# Side-chain swaps in a nanobody against a Sel1 repeat protein

The target is a Sel1 repeat family protein from Acidithiobacillus.

Target sequence: MSSNLITKYSDTEIRGLLYQARKGDATALATLERRARAGHVNAQRYLGVYWFRTKEPERAVACWCAAFPHGCRWSRYYYGKALYLGRGIAQNRFWALRQWRLLSGHPSSVGRLARHALYLYATEITD

Starting nanobody, numbered sequentially along the chain: QVQLQESGGGLVQPGGSLRLSCAASGTLSSIYFMGWYRQAPGKERELVASITKDGRADYAESVEGRFTISRDNVKNTLYLQMNSLKPEDTAMYYCRDLFTGSWGQGTQVTVSS

A model of the two together, with the target as the first chain:
């Protein structure tokens, strides 16, 4: 994996590929997939967003598992959501809350979203 | 790119056991989430078991308690231990790298008396 590849592609550009892939543009999907395989963390995140709403949501989980060890907080948030819902991975609400708790101390927008999710959902889990 | 080769299939009687192996080669540092699928005659491929790089496993309800997925990250090999086999487990079994979507060629498991 090379971090230099990440600096070539803005979030705006990768989100554009996601938008086009969702409209059925096979070239956009193939480009997004190539960049994710090359180690571009934002491509991994958004390719996960692509797969999550298909009949292969386990591929979304795979993408986010590739991304969050490299610092992608959004991918960790989405991984927590997949665990909470049991989509693409067996439901584990305790482990989902743990993912969001790991984010909750961060001052970013994803940290605030994780704190909000904890506020809404922690009372639903007895352990 | 990841290349996948399954082995260990065969003919076995009901109640028997088999251990499938899936050897991975190619770009191995990005194998984050692996799965075993199966396809019985006339049916769609279905996910049977999956495992993350750190070893968290999940199973289809039909095989839970009988099958165990594991991985050896040093050998880059995925395993499926299948115990208490039933005729309905008869299928072609495939391993898959869930990140890239790459499939192996499959190995046949046949459970019959």
């Amino acid at each position: 994996m090379s971090s230099n590849l990440i600096t070539k592609y803005s979030d705006t550009e990768i989100r554009g590929l996601l938008y086009q892939a969702r409209k059925g543009d096979a070239t956009a999907l193939a480009t997004l997939e190539r960049r994710a395989r090359a180690g571009h963390v934002n491509a991994q995140r958004y390719l996960g967003v692509y797969w999550f709403r298909t009949k292969e949501p386990e591929r979304a989980v795979a993408c986010w598992c590739a991304a969050f060890p490299h610092g992608c907080r959004w991918s960790r948030y989405y991984y927590g959501k997949a665990l909470y819902l049991g989509r693409g991975i067996a439901q584990n609400r305790f482990w989902a809350l743990r993912q969001w708790r790991l984010l909750s101390g961060h001052p970013s927008s994803v940290g605030r979203l994780a704190r909000h999710a904890l506020y809404l959902y922690a009372t639903e889990i007895t352990d | 790119q990841v290349q996948l080769q399954e082995s260990g299939g065969g003919l076995v009687q009901p109640g028997g056991s088999l251990r499938l192996s899936c050897a991975a080669s190619g770009t191995l540092s990005s194998i984050y989430f692996m799965g075993w699928y199966r396809q019985a005659p006339g049916k769609e491929r279905e996910l049977v078991a999956s495992i993350t790089k750190d070893g968290r496993a999940d199973y289809a309800e039909s095989v839970e308690g009988r099958f165990t997925i594991s991985r050896d990250n040093v050998k880059n090999t995925l395993y499926l231990q299948m115990n208490s086999l039933k005729p309905e487990d008869t299928a072609m079994y495939y391993c898959r790298d869930l990140f890239t979507g790459s499939w192996g060629q499959g190995t046949q498991v046949t459970v019959s008396s």

All structures and binding effects here were computed rather than measured, and they may be mistaken.

## L98A

The swap L98A, in the binder's CDR3, was predicted to be strongly deleterious. Leu98 had rested against the target's Glu58, with its backbone hydrogen-bonded to the target's Arg59. The alanine mutant could not be placed reliably on the target. Alanine keeps the backbone groups, so the starting design may have relied on leucine's bulk in this particular setting.

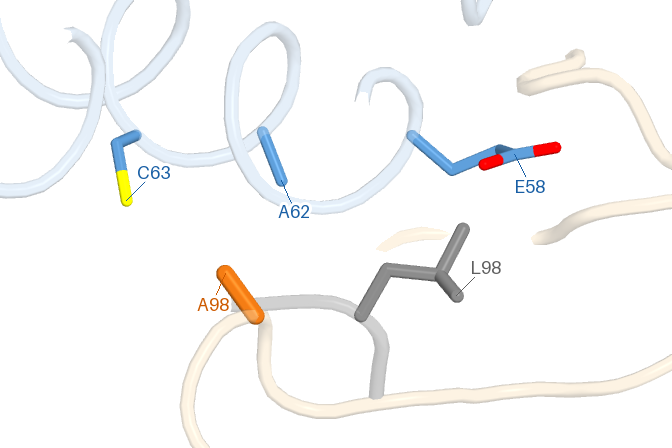
L98A near the target's Glu58, Ala62 and Cys63, with the old side chain in gray, the new one in orange and target residues in blue. In every panel, a dashed line is a polar contact in that particular model; the discussion ignores those that don't recur across predictions.

## F99Y

Changing the next CDR3 residue with F99Y was also predicted to be highly deleterious. Phe99 had nestled among the target's Ala36, Arg37, Gln44, Ala62 and Cys63, and the mutant had no dependable binding geometry. Tyrosine adds only a hydroxyl, but a snug, largely nonpolar site might offer that group neither room nor a partner.

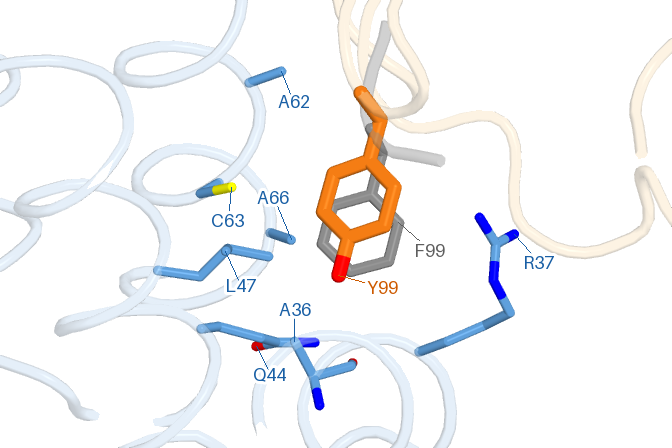
F99Y with the target's Ala36, Arg37, Gln44, Ala62 and Cys63.

## L98G

The L98G mutant was predicted to be strongly deleterious. Glycine removed the side chain that had met the target's Glu58, and the modelled complex became uncertain. Glycine also frees the backbone, which could have loosened the loop's hydrogen bond to the target's Arg59.

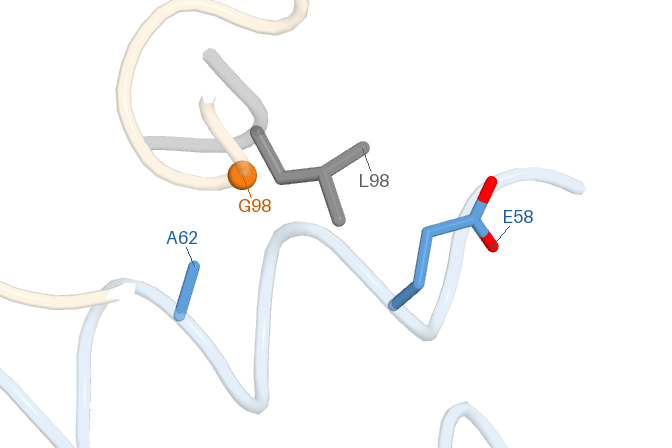
L98G beside the target's Glu58 and Ala62.

## T100E

For T100E, in CDR3, the prediction was a large deleterious effect. Thr100 had lain against the target's Arg37 and made a backbone hydrogen bond to its Arg59. Glutamate might seem a natural partner for two arginines, yet no trustworthy arrangement emerged. Threonine's compact, branched shape may have mattered more than charge.

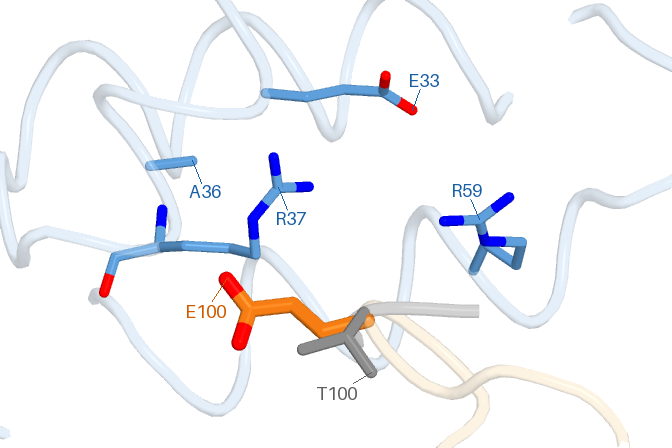
T100E laid onto the earlier design's pose, with the target's Glu33, Arg37 and Arg59.

## R96S

Another CDR3 swap, R96S, was predicted to be severely deleterious. Arg96 had formed a salt bridge with the target's Glu56 while sitting near the like charge of its Arg59. Serine would remove both attraction and repulsion. The mutant's placement was unreliable, suggesting that the salt bridge was worth more than the repulsion cost.

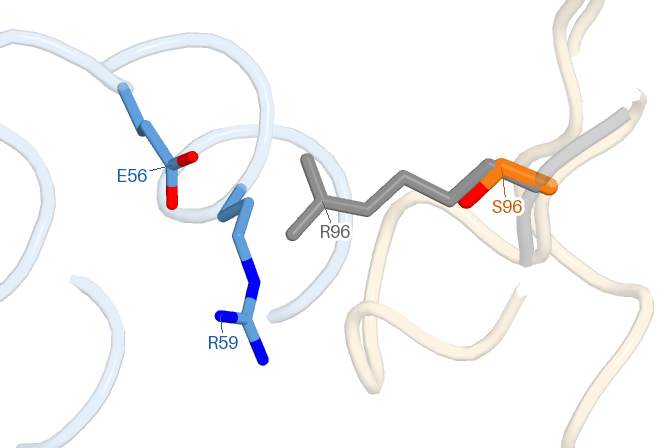
R96S laid onto the earlier design's pose, with the target's Glu56 and Arg59.

## L98R and G101M

Together, the CDR3 swaps L98R and G101M were predicted to be strongly deleterious. Leu98 had contacted the target's Glu58 and Arg59, whereas Gly101 had only grazed that arginine. The mutant found no convincing fit. An added positive charge near Arg59 or crowding from methionine could have been responsible, but the two effects could not be separated.

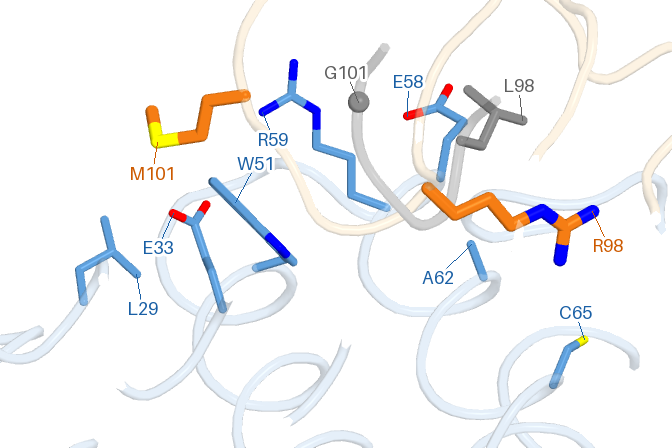
L98R and G101M with target residues including Glu58, Arg59 and Ala62.

## D58N

In CDR2, D58N was predicted to be strongly beneficial. The binder's Asp58 had leaned on Ala90 in a target loop, and Asn58 reached both Ile89 and Ala90. Asparagine is about the same size as aspartate but uncharged, so it probably paid less for shedding water beside these nonpolar residues. This mutant became the baseline.

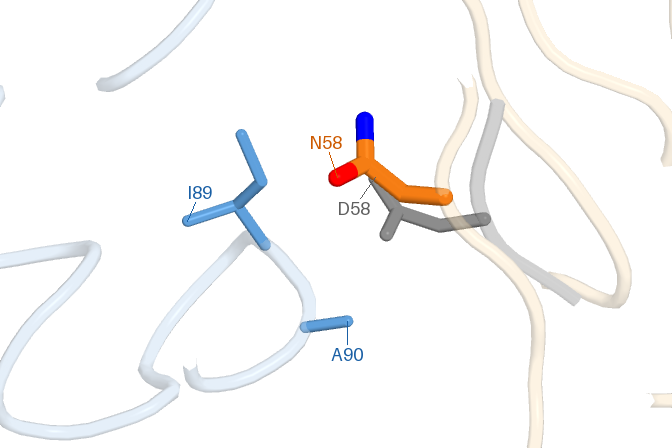
D58N against the target's Ile89 and Ala90.

## T100P

Adding T100P to the new baseline was predicted to be highly deleterious. The backbone of the binder's Thr100 had hydrogen-bonded to the target's Arg37 and Arg59, and with proline the complex was poorly defined. Proline restricts backbone angles and lacks an amide hydrogen, so it may have disrupted that arrangement.

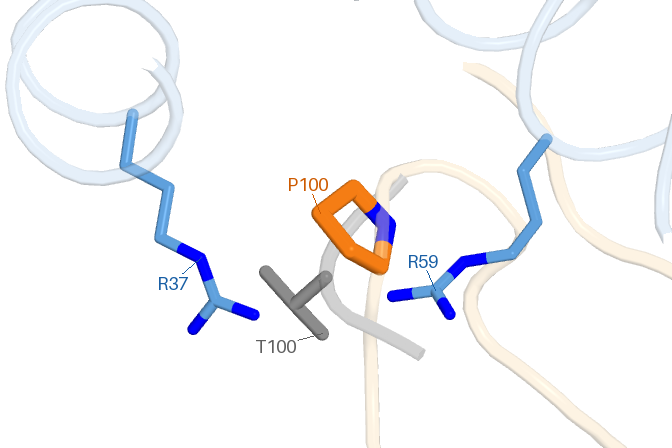
T100P near the target's Arg37 and Arg59.

## R96M

The prediction for R96M was strongly deleterious. In this baseline, the binder's Arg96 formed salt bridges with the target's Glu56 and Glu58. Methionine preserves much of arginine's length without its charge, and it gave no reliable complex. As with serine, losing the pairing with the glutamates was a plausible cause.

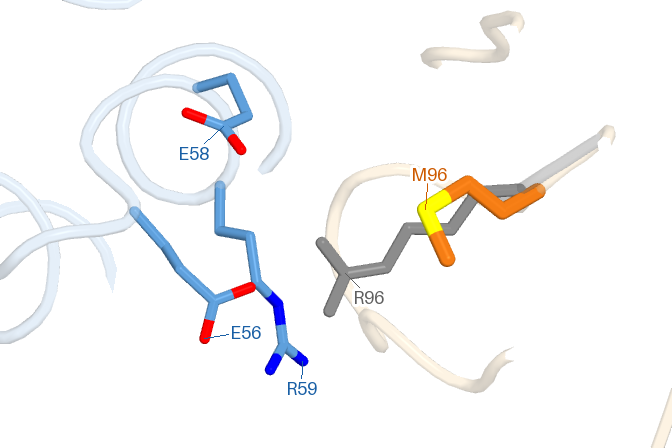
R96M laid onto the earlier design's pose, with the target's Glu56, Glu58 and Arg59.

## T52D and R96K

Combining T52D in CDR2 with R96K in CDR3 was predicted to be very deleterious. Thr52 had just brushed the target's Cys65, while Arg96 had held its Glu56 and Glu58. The mutant's position on the target was uncertain. Lysine retains the charge but lacks arginine's broad hydrogen-bonding head, although the new aspartate could equally have been at fault.

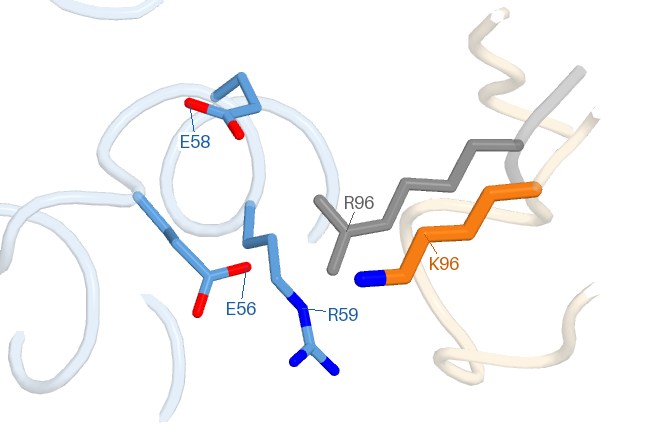
R96K with the target's Glu56, Glu58 and Arg59.

## Y32P

The CDR1 swap Y32P was predicted to be beneficial. In the baseline, Tyr32 had contacted the target's Ala66, and Pro32 sat against both Cys65 and Ala66. Its compact nonpolar ring may have suited these small helix residues, and it may also have stiffened the loop. The baseline now carried D58N and Y32P.

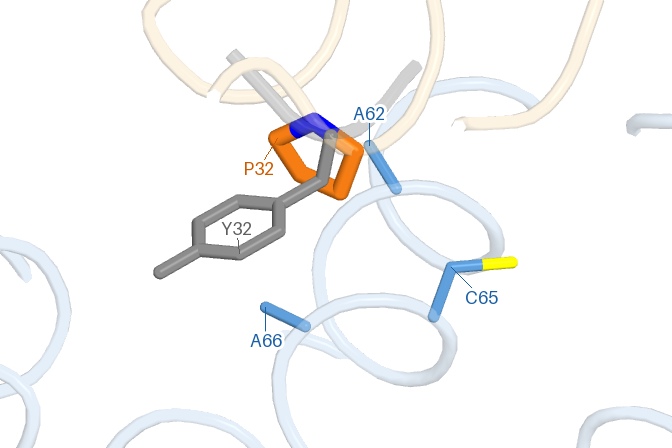
Y32P beside the target's Ala62, Cys65 and Ala66.

## L98I and F99N

A strongly deleterious effect was predicted for L98I with F99N. The binder's Leu98 had adjoined the target's Glu58, and Phe99 had filled the space among its Ala36, Arg37, Ala62, Cys63 and Ala66. No dependable complex was obtained. Small, polar asparagine seemed a poor substitute for the ring, but isoleucine's different branching could also have contributed.

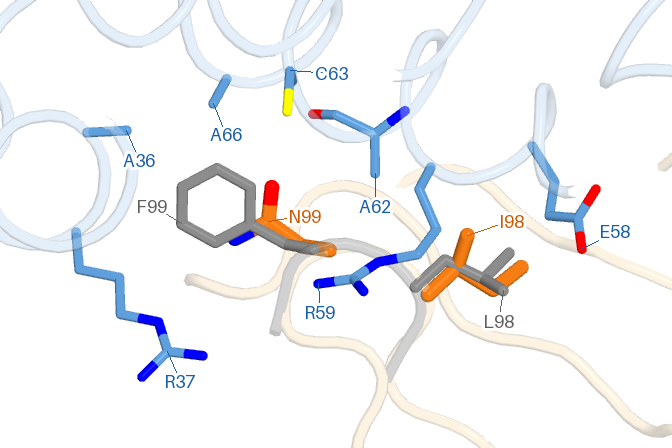
L98I and F99N laid onto the earlier design's pose, with target residues including Ala36, Arg37, Glu58 and Ala62.

## R56N

In CDR2, R56N was predicted to be neutral. The binder's Arg56 had lain against the target's Trp95, whereas Asn56 made only glancing contact with Tyr79, Leu83, Ile89 and Trp95. Either the arginine contributed little or these light contacts compensated for it. The baseline kept Arg56.

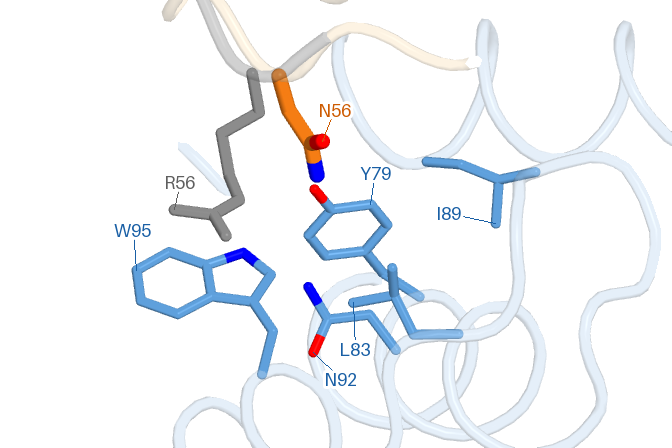
R56N near the target's Tyr79, Leu83, Ile89 and Trp95.

## F33I and F99R

Pairing F33I in CDR1 with F99R in CDR3 was predicted to be severely deleterious. Phe33 had covered the target's Glu58, Val61, Ala62 and Ile89, and Phe99 had occupied the site by Ala36 and Cys63. The mutant could not be positioned with confidence. Putting a charge into that site near the target's Arg37 was a likely difficulty, though isoleucine's share remained unknown.

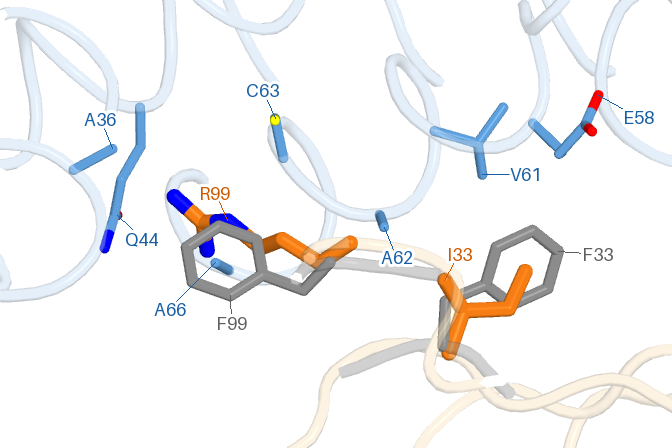
F33I and F99R laid onto the earlier design's pose, with target residues including Ala36, Val61, Ala62 and Cys63.

## F33L and L98A

The combination of F33L and L98A was predicted to be beneficial. The binder's Leu33 kept the contacts with the target's Val61 and Ala62 but gave up those with Glu58 and Ile89. Ala98 only skimmed the target's Glu58, Arg59 and Ala62, and the framework residue Tyr37 lost its hydrogen bond to that glutamate.

These thinner contacts did not explain the gain. L98A alone had been strongly deleterious in the starting design, so its effect evidently depended on context, whether F33L or the earlier D58N and Y32P. Perhaps the smaller side chains together let the surfaces settle differently. Neither swap could be credited alone, and both entered the baseline.

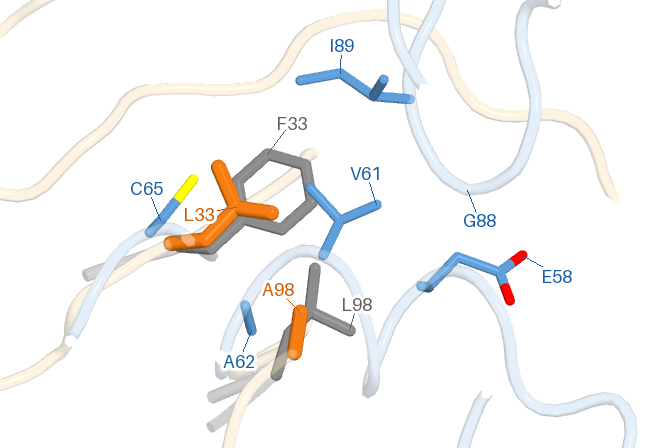
F33L and L98A with target residues including Glu58, Val61, Ala62 and Ile89.

## N58S and F99K

The mutant carrying N58S and F99K was predicted to be strongly deleterious. By now, the binder's Asn58 contacted the target's Ile89 and hydrogen-bonded to Asn92 and the backbone of Ala90. Phe99 still sat among the target's Ala36, Arg37, Ala62 and Cys63. The mutant had no well-defined fit. Serine might have been too short for those hydrogen bonds, and lysine would bring charge to a mostly nonpolar site, so either could have done the damage.

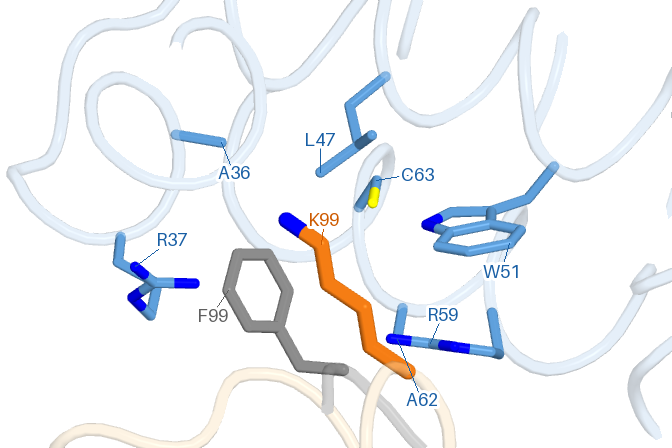
F99K laid onto the earlier design's pose, with target residues including Ala36, Arg37, Ala62 and Cys63.

## Y59S

For Y59S, in CDR2, the predicted effect was neutral. Tyrosine and serine alike made only faint contact with the target's Ala90, suggesting that the ring added little. Elsewhere, the binder's Arg96 lost its salt bridge with the target's Glu58 without an evident penalty, so that particular pairing may not have been indispensable. The baseline kept Tyr59.

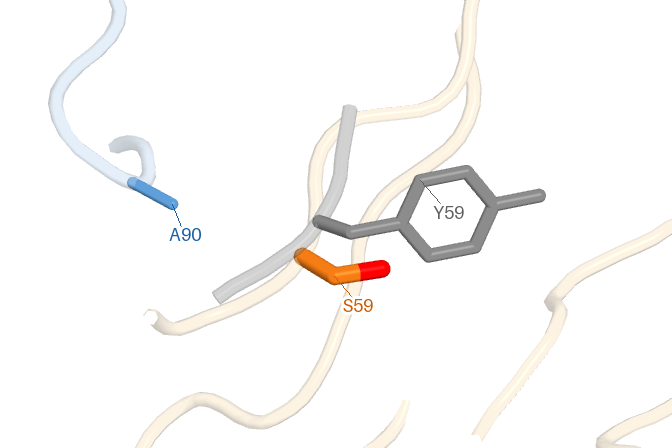
Y59S near the target's Ala90.

## What this target wants from a binder

The best design carried Y32P, F33L, D58N and L98A. It was predicted to bind far better than the starting nanobody, with a confidently modelled interface.

Final sequence: QVQLQESGGGLVQPGGSLRLSCAASGTLSSIPLMGWYRQAPGKERELVASITKDGRANYAESVEGRFTISRDNVKNTLYLQMNSLKPEDTAMYYCRDAFTGSWGQGTQVTVSS

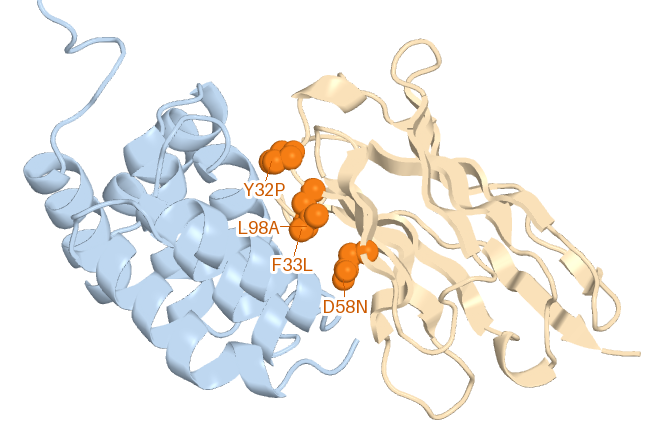
The whole final complex, with the target in pale blue, the binder in pale orange and side chains that differ from the start as orange spheres.

The predictions favored keeping three CDR3 residues. Phe99 supplied a nonpolar ring for the site formed by the target's Ala36, Arg37, Ala62 and Cys63. Compact Thr100 joined it in making backbone hydrogen bonds to the target's Arg59. Arg96 offered a long, positive side chain to the target's glutamates, pairing with Glu58 in the final model.

In CDR1, the models favored modest nonpolar side chains against the target helix, with Pro32 on Cys65 and Ala66, and Leu33 on Val61 and Ala62. Leu33 was tested only alongside Ala98. In CDR2, they preferred the neutral amide of Asn58 to aspartate beside the target's Ile89, Ala90 and Asn92. The framework's Tyr37 and Leu47 also rested on the target's Glu58 and Ile89, respectively, but were never varied. Binder positions 56 and 59 each tolerated a smaller polar residue.

The predictions argued against uncharged residues at binder position 96, glutamate or proline at 100, and polar or charged replacements at 99, although only tyrosine was tested alone there. They also disfavored shrinking Leu98 on its own in the starting design, accepting alanine only in the company of the other retained swaps.